# Exploring a minibinder against RecX

The target is regulatory protein RecX from a Lentimicrobiaceae bacterium.

Target sequence (possibly a single domain): MDKFSALKKMLHYCNYQDRCKKEIYSKLNSLELDDDNDKNFIIDFLQDEGFINDERYCRLYVKSKLNVKKWGVNKIKLSLISKGIDKDIIDNVLSEIDENLFKDELINLLKNKKINETDPYKRKAKLVRYAVSKGYSLSLVLEVYEDISQ

Starting binder: MFRRRRDEEEEERRRERRRQTRLLLEAVNAIETASRRIARGEIGARRPFIEVARGIGPRRLARLLEALDAEAFFAGAREGFRPFVVFDFDE

Structure prediction before any mutation:
């Protein structure tokens, strides 16, 4: 594959949706492009044009996972780590978010989850497990559960 | 989540990035189309490359042309299309 054809494919790949650095490098390496100088040219082009920006990717990812998937901080953080996002970027982006947004979403999650269980103690245990599986810390889940139960 | 003012500023930046990306992809398609016409032996004006430079700027055009296989591309073109384009647009 020639360098221009590879650049065109990479531009379309980045245009289709937001991509993290790891995804961009993996896509480029999957192309039949044998010359390392050609790969470096394309990476430099994409960097100069602003397509490679993990901080921007991280901010969009957090917004999406909180608002659409209703994930808590822990699940979002682990998912971003698996995508190769630098820990300092993740911590900085998460520090900018109002903690009450996660707490408000947790309240809705606990009030709306239907559990087929009649034993009050078993029901609480299932709800707590569910919320922790969505990425909310155990301490926050227990705090919110007690608040809405009184 | 993000504060409302910050969200609005980020959405505006995202819209501008999408617009710039579309302009760049349009330039890539125009360059590819022009190169095919030249490879078929169609003798045409340099107008398509001037129009691309107007849209994305001569620096971005020069970088896209650097990605072409210059020997194969210019072998089918008249001698008048030379690297580099930047000097032609500065005049």
């Amino acid at each position: 594959m020639d360098k221009f054809s590879a650049l065109k494919k990479m531009l379309h790949y980045c245009n289709y949706q937001d991509r993290c650095k790891k995804e961009i490098y993996s896509k480029l390496n999957s192309l039949e492009l044998d010359d390392d100088n050609d790969k470096n040219f394309i990476i430099d082009f994409l960097q100069d044009e602003g397509f490679i920006n993990d901080e921007r990717y991280c901010r969009l990812y957090v917004k999406s996972k909180l608002n659409v998937k209703k994930w808590g901080v822990n699940k979002i953080k682990l998912s971003l780590i698996s995508k190769g996002i630098d820990k300092d970027i993740i911590d900085n982006v998460l520090s900018e978010i109002d903690e009450n947004l996660f707490k408000d979403e947790l309240i809705n999650l606990l009030k709306n989850k239907k559990i087929n269980e009649t034993d009050p103690y078993k029901r609480k245990a299932k709800l707590v497990r569910y919320a922790v599986s969505k990425g909310y810390s155990l301490s926050l889940v227990l705090e919110v559960y007690e608040d809405i139960s009184q | 989540m993000f504060r409302r003012r910050r969200d609005e500023e980020e959405e505006e930046r995202r819209r501008e990035r999408r617009r710039q990306t579309r302009l760049l992809l349009e330039a890539v398609n125009a360059i590819e189309t022009a190169s095919r016409r030249i490879a078929r032996g169609e003798i045409g004006a340099r107008r398509p490359f001037i129009e691309v430079a107007r849209g994305i700027g001569p620096r971005r055009l020069a970088r896209l042309l650097e990605a072409l296989d210059a020997e194969a591309f210019f072998a089918g073109a008249r001698e008048g299309f030379r690297p580099f384009v930047v000097f032609d647009f500065d005049e």

All structures and shifts in binding described here are computed predictions, not laboratory observations.

## Round 1

Q: What does the charge reversal R4D do near the start of the binder's first helix?

A: Predicted binding stays about level, so the starting design is retained. Neither side chain makes lasting contact with the target. Elsewhere, binder Arg14 gains a salt bridge to target Asp18, and binder Asn29 a hydrogen bond to target Lys8, without evident benefit.

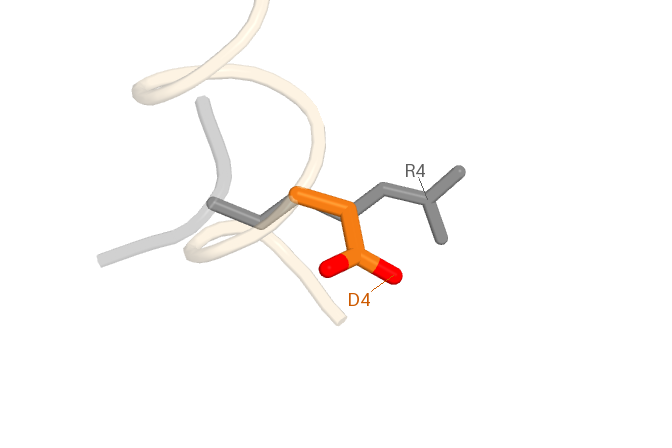
R4D, with the old side chain gray and the new one orange; target residues, blue in close-ups, are too distant to appear here. Only one of the repeated predictions is pictured each time, with dashes for its possible hydrogen bonds; some don't hold up in repeat predictions, and the text doesn't count them.

## Round 2

Q: How does R14I, further along that helix, fare?

A: It is a predicted loss and is dropped. Arginine grazes target Asp18 and Leu60, while isoleucine grazes only Leu60, and binder Leu24 loses its packing against target Leu11 and Phe45. A positive charge may suit the surroundings of acidic Asp18 better.

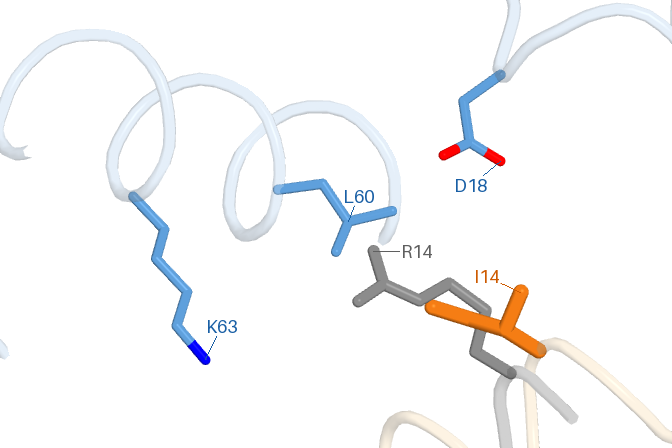
R14I beside target Asp18, Leu60 and Lys63.

## Round 3

Q: What happens when R13Y and T21I enter the first helix together?

A: The pair is predicted to boost binding and gives the best design so far. Binder Arg13 has no lasting partner, whereas Tyr13 lies against target Arg56 and hydrogen-bonds to it. Ile21 keeps threonine's contacts with target Asn15 and Phe51 and adds Leu11 and Cys14.

Binder Arg17 also leaves the like-charged target Arg56, and both it and binder Arg14 form salt bridges with target Asp18. Less repulsion and fuller hydrophobic packing are plausible reasons, though neither change can be credited alone.

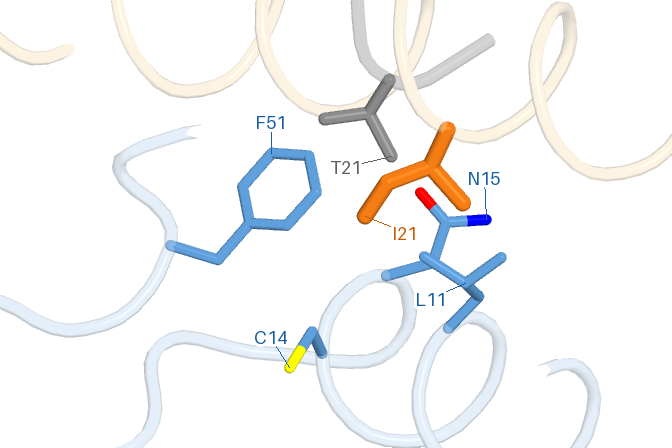
T21I among target Leu11, Cys14, Asn15 and Phe51.

## Round 4

Q: Does shortening a first-helix acid with E10D matter?

A: The prediction hardly moves, and Glu10 stays. Aspartate gives up packing against target Lys63 but keeps the salt bridge to it and the contact with target Leu60, so either length seems adequate.

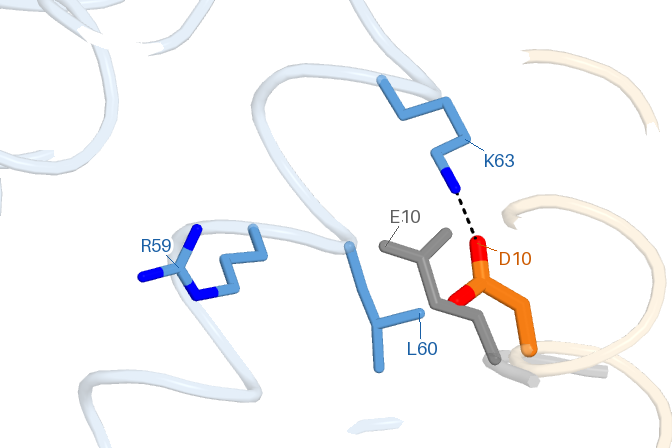
E10D with target Arg59, Leu60 and Lys63.

## Round 5

Q: What comes of I21M, which trades one hydrophobic side chain for another?

A: The modelled interaction gets weaker, so Ile21 remains. Both residues touch target Leu11, Cys14, Asn15 and Phe51, so these partners do not explain the difference. Other contacts shuffle, with binder Leu25 trading target Lys8 for Asn15. The stiffer, branched isoleucine may fit this patch better than flexible methionine.

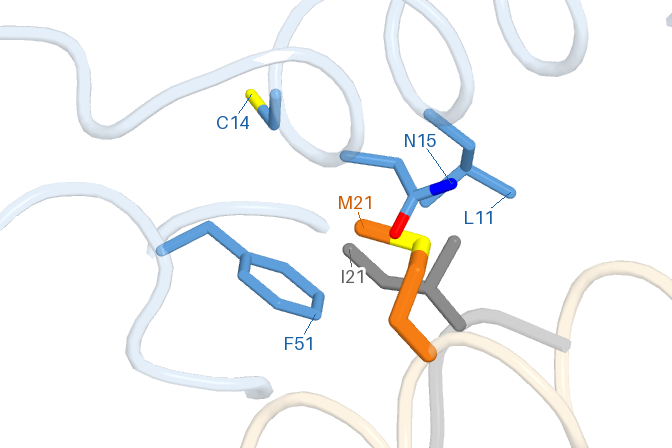
I21M among target Leu11, Cys14, Asn15 and Phe51.

## Round 6

Q: How does the design respond to R17M and E32D, both in the first helix?

A: The result is a large predicted loss, and both are discarded. Met17 still rests on target Phe51 but lacks arginine's salt bridge to target Asp18 and its hydrogen bond to the target's Cys14 backbone. Binder Glu32 lies against target Phe4 and pairs with target Lys8, while the shorter aspartate scarcely reaches either. Losing polar links at separate points along the helix probably accounts for the cost, in unknown shares.

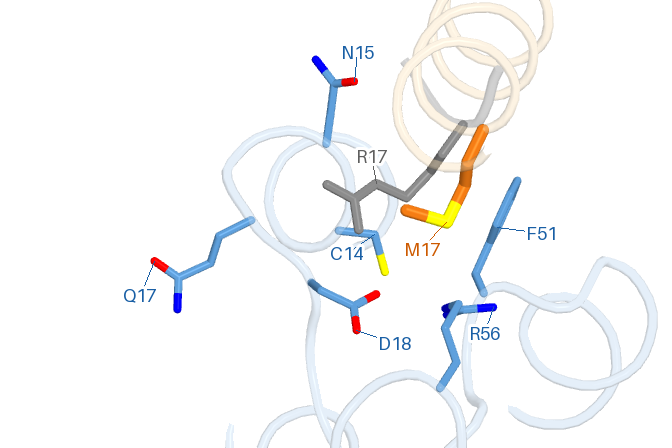
R17M near target Cys14, Asp18, Phe51 and Arg56.

## Round 7

Q: What about Y13V in the first helix with L64I in the third?

A: This pair comes out behind in the prediction and is not kept. Val13 only brushes target Arg56, without tyrosine's packing and hydrogen bond, and binder Arg17 again sits near that positive charge. Ile64 touches target Phe45 as leucine does, though binder Ile31 loses target Phe4 and binder Leu24 loses target Leu11. The missing tyrosine is a likely cause, but this round cannot separate the changes.

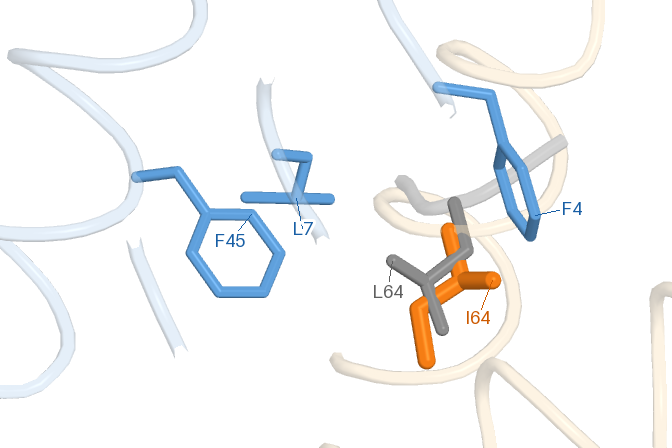
L64I with target Phe4, Leu7 and Phe45.

## Round 8

Q: What follows when R14N and E32I remove opposite charges from the first helix?

A: The combination is computed to be unfavorable and is set aside. Asn14 loses arginine's salt bridge to target Asp18, and binder Arg17 loses its own too. Ile32 keeps contact with target Phe4 but cannot pair with target Lys8. New contacts, including a hydrogen bond from binder Tyr13 to target Asp18, apparently fail to compensate. Either change, or both, could be responsible.

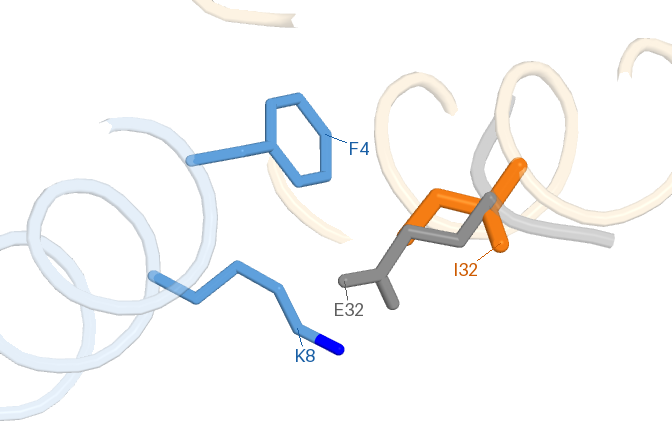
E32I beside target Phe4 and Lys8.

## Round 9

Q: What does adding an acid to the first helix with N29D do?

A: It is computed to be roughly neutral, so Asn29 stays. A glancing contact with target Lys8 becomes a salt bridge. Binder Glu32 already pairs with that lysine, which may leave little for another acid to add.

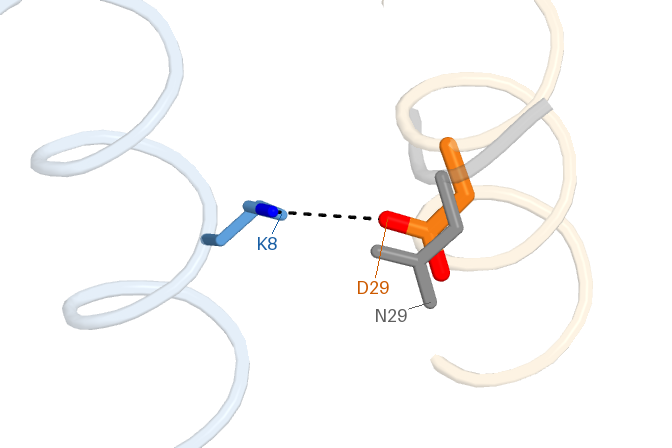
N29D next to target Lys8.

## Round 10

Q: How does trimming a third-helix side chain with R63A turn out?

A: The modelled interaction is about as strong as before, and Arg63 is retained. Alanine loses the salt bridge to target Asp48 but still touches target Phe45, while binder Val28 and Leu68 pick up target Leu7. The bridge may be worth little, or the repacking may offset its loss.

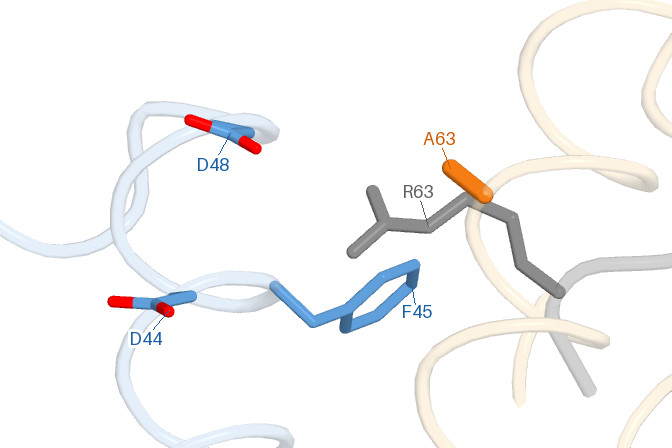
R63A with target Asp44, Phe45 and Asp48.

## Round 11

Q: What if E10I makes binder position 10 hydrophobic?

A: The prediction is essentially a tie, leaving Glu10 in place. Isoleucine keeps the contact with target Leu60 but loses both packing and charge pairing with target Lys63. That salt bridge therefore looks dispensable.

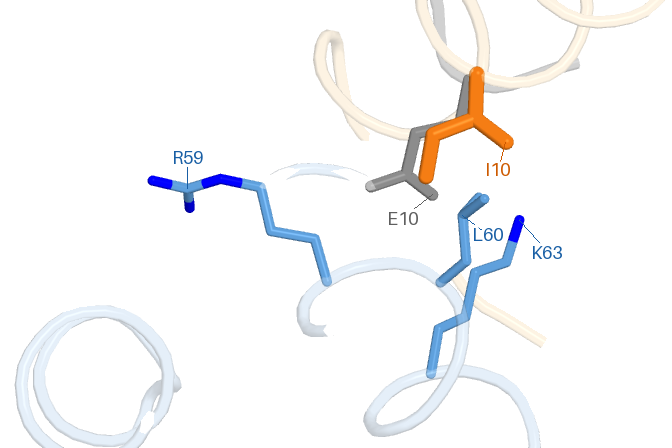
E10I near target Arg59, Leu60 and Lys63.

## Round 12

Q: What is the effect of V28A, a smaller side chain in the first helix?

A: It brings a predicted gain and joins Tyr13 and Ile21 in the best design so far. Alanine sits against target Phe4 and Lys8, just as valine does. Binder Glu66 gains target Phe41 and binder Ala67 loses target Lys3, but the contacts offer no clear explanation. Alanine favors helices more than valine does, and may also fit more easily here.

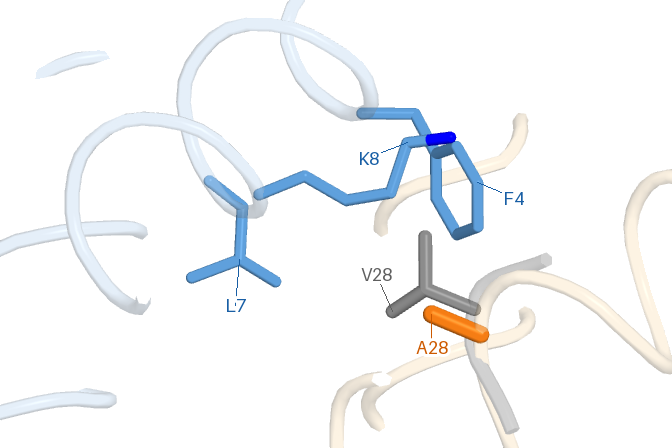
V28A with target Phe4, Leu7 and Lys8.

## Round 13

Q: Does an aromatic ring early in the first helix, through R5Y, make a difference?

A: Expected binding is much the same, and the change is not adopted. Neither arginine nor tyrosine engages the target consistently from this position.

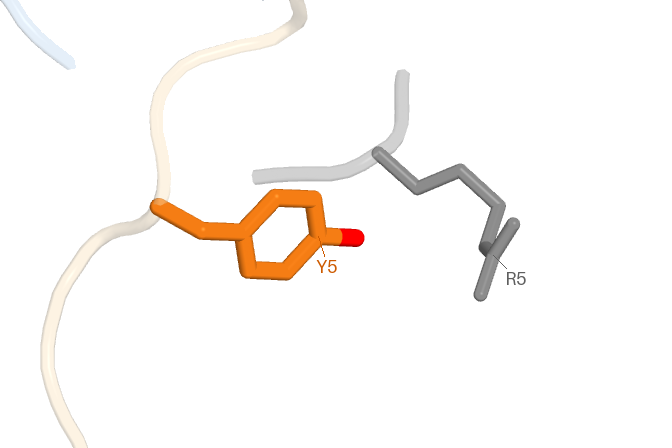
R5Y, with the old binder overlaid on the new pose and no target residue near enough to draw.

## Round 14

Q: How does N29D fare now that the binder carries Ala28?

A: It again comes out even in the prediction and is left out. A hydrogen bond to target Lys8 becomes a salt bridge, and binder Asp7 pairs with target Lys63. The neutral amide appears to serve as well as the acid.

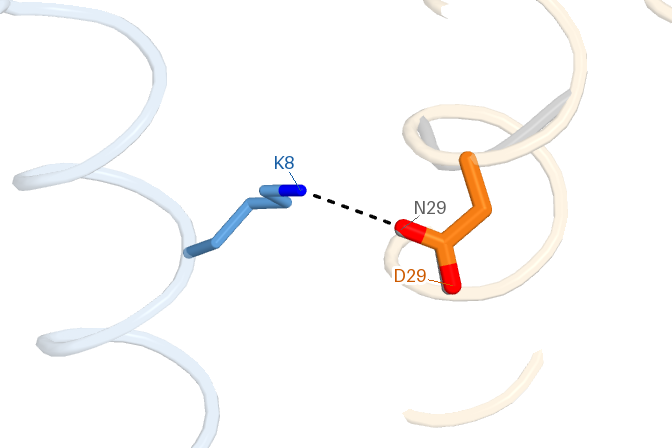
N29D beside target Lys8.

## Round 15

Q: What does L64I do on its own in the third helix?

A: There is no clear predicted gain or loss, so Leu64 stays. Leucine rests against target Phe45, whereas isoleucine here only skims target Phe4. This tolerance points toward Y13V as the cause of the loss in round 7, although the binder now differs at position 28.

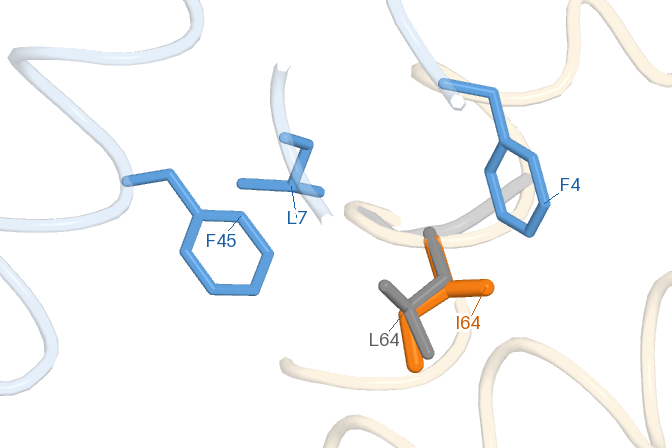
L64I near target Phe4, Leu7 and Phe45.

## Round 16

Q: What results when R6L removes a positive charge from the first helix?

A: Modelled binding holds about steady, and Arg6 remains. Leucine preserves the packing against target Lys63 and removes a like charge near target Arg59 and Lys63. That repulsion may be mild, perhaps screened by water.

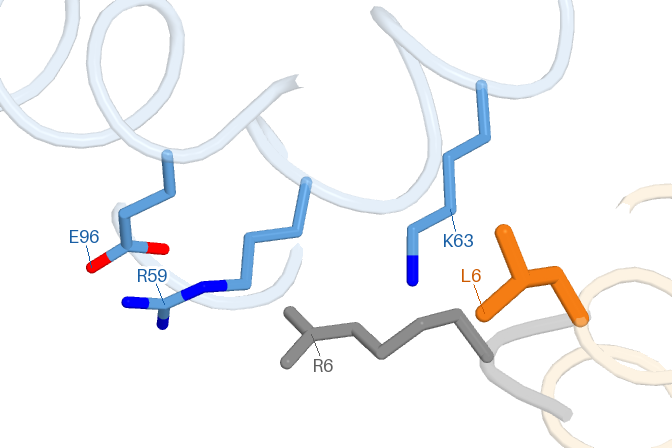
R6L with target Arg59, Lys63 and Glu96.

## The final design and its lessons

The overall best design carries R13Y, T21I and V28A, with a large predicted gain over the start and a confidently modelled interface.

Final binder: MFRRRRDEEEEEYRRERRRQIRLLLEAANAIETASRRIARGEIGARRPFIEVARGIGPRRLARLLEALDAEAFFAGAREGFRPFVVFDFDE

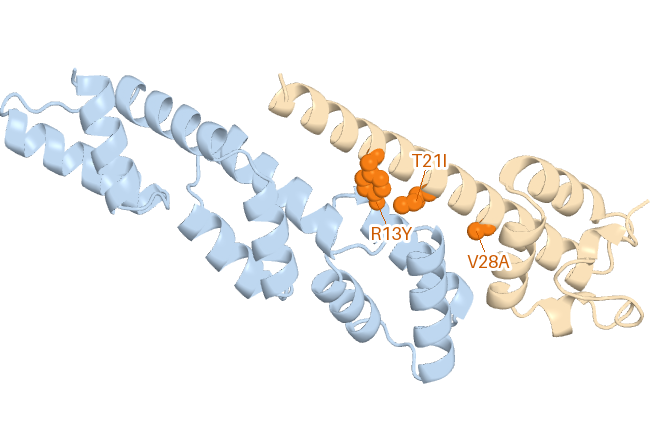
The final complex, with the target pale blue, the binder pale orange and side chains that differ from the start as orange spheres.

The predictions favor a first helix with a hydrophobic face. Binder Ile21, Leu24 and Leu25 cover the region around target Leu11 and Phe51, while binder Ala28 and Ile31 meet target Phe4. The third helix adds packing against target Phe4, Phe41 and Phe45. Position 21 prefers isoleucine to methionine, and position 28 prefers alanine to valine.

Around that face, the predictions favor binder Tyr13 against target Arg56, arginines at 14 and 17 facing target Asp18, and a glutamate at 32 long enough to reach target Lys8, though much of this evidence comes from paired changes. They are largely indifferent to the changes tried alone at binder positions 4, 5, 6, 10, 29, 63 and 64. They argue against shortening the favored polar side chains or making them hydrophobic, above all at positions 17 and 32 together.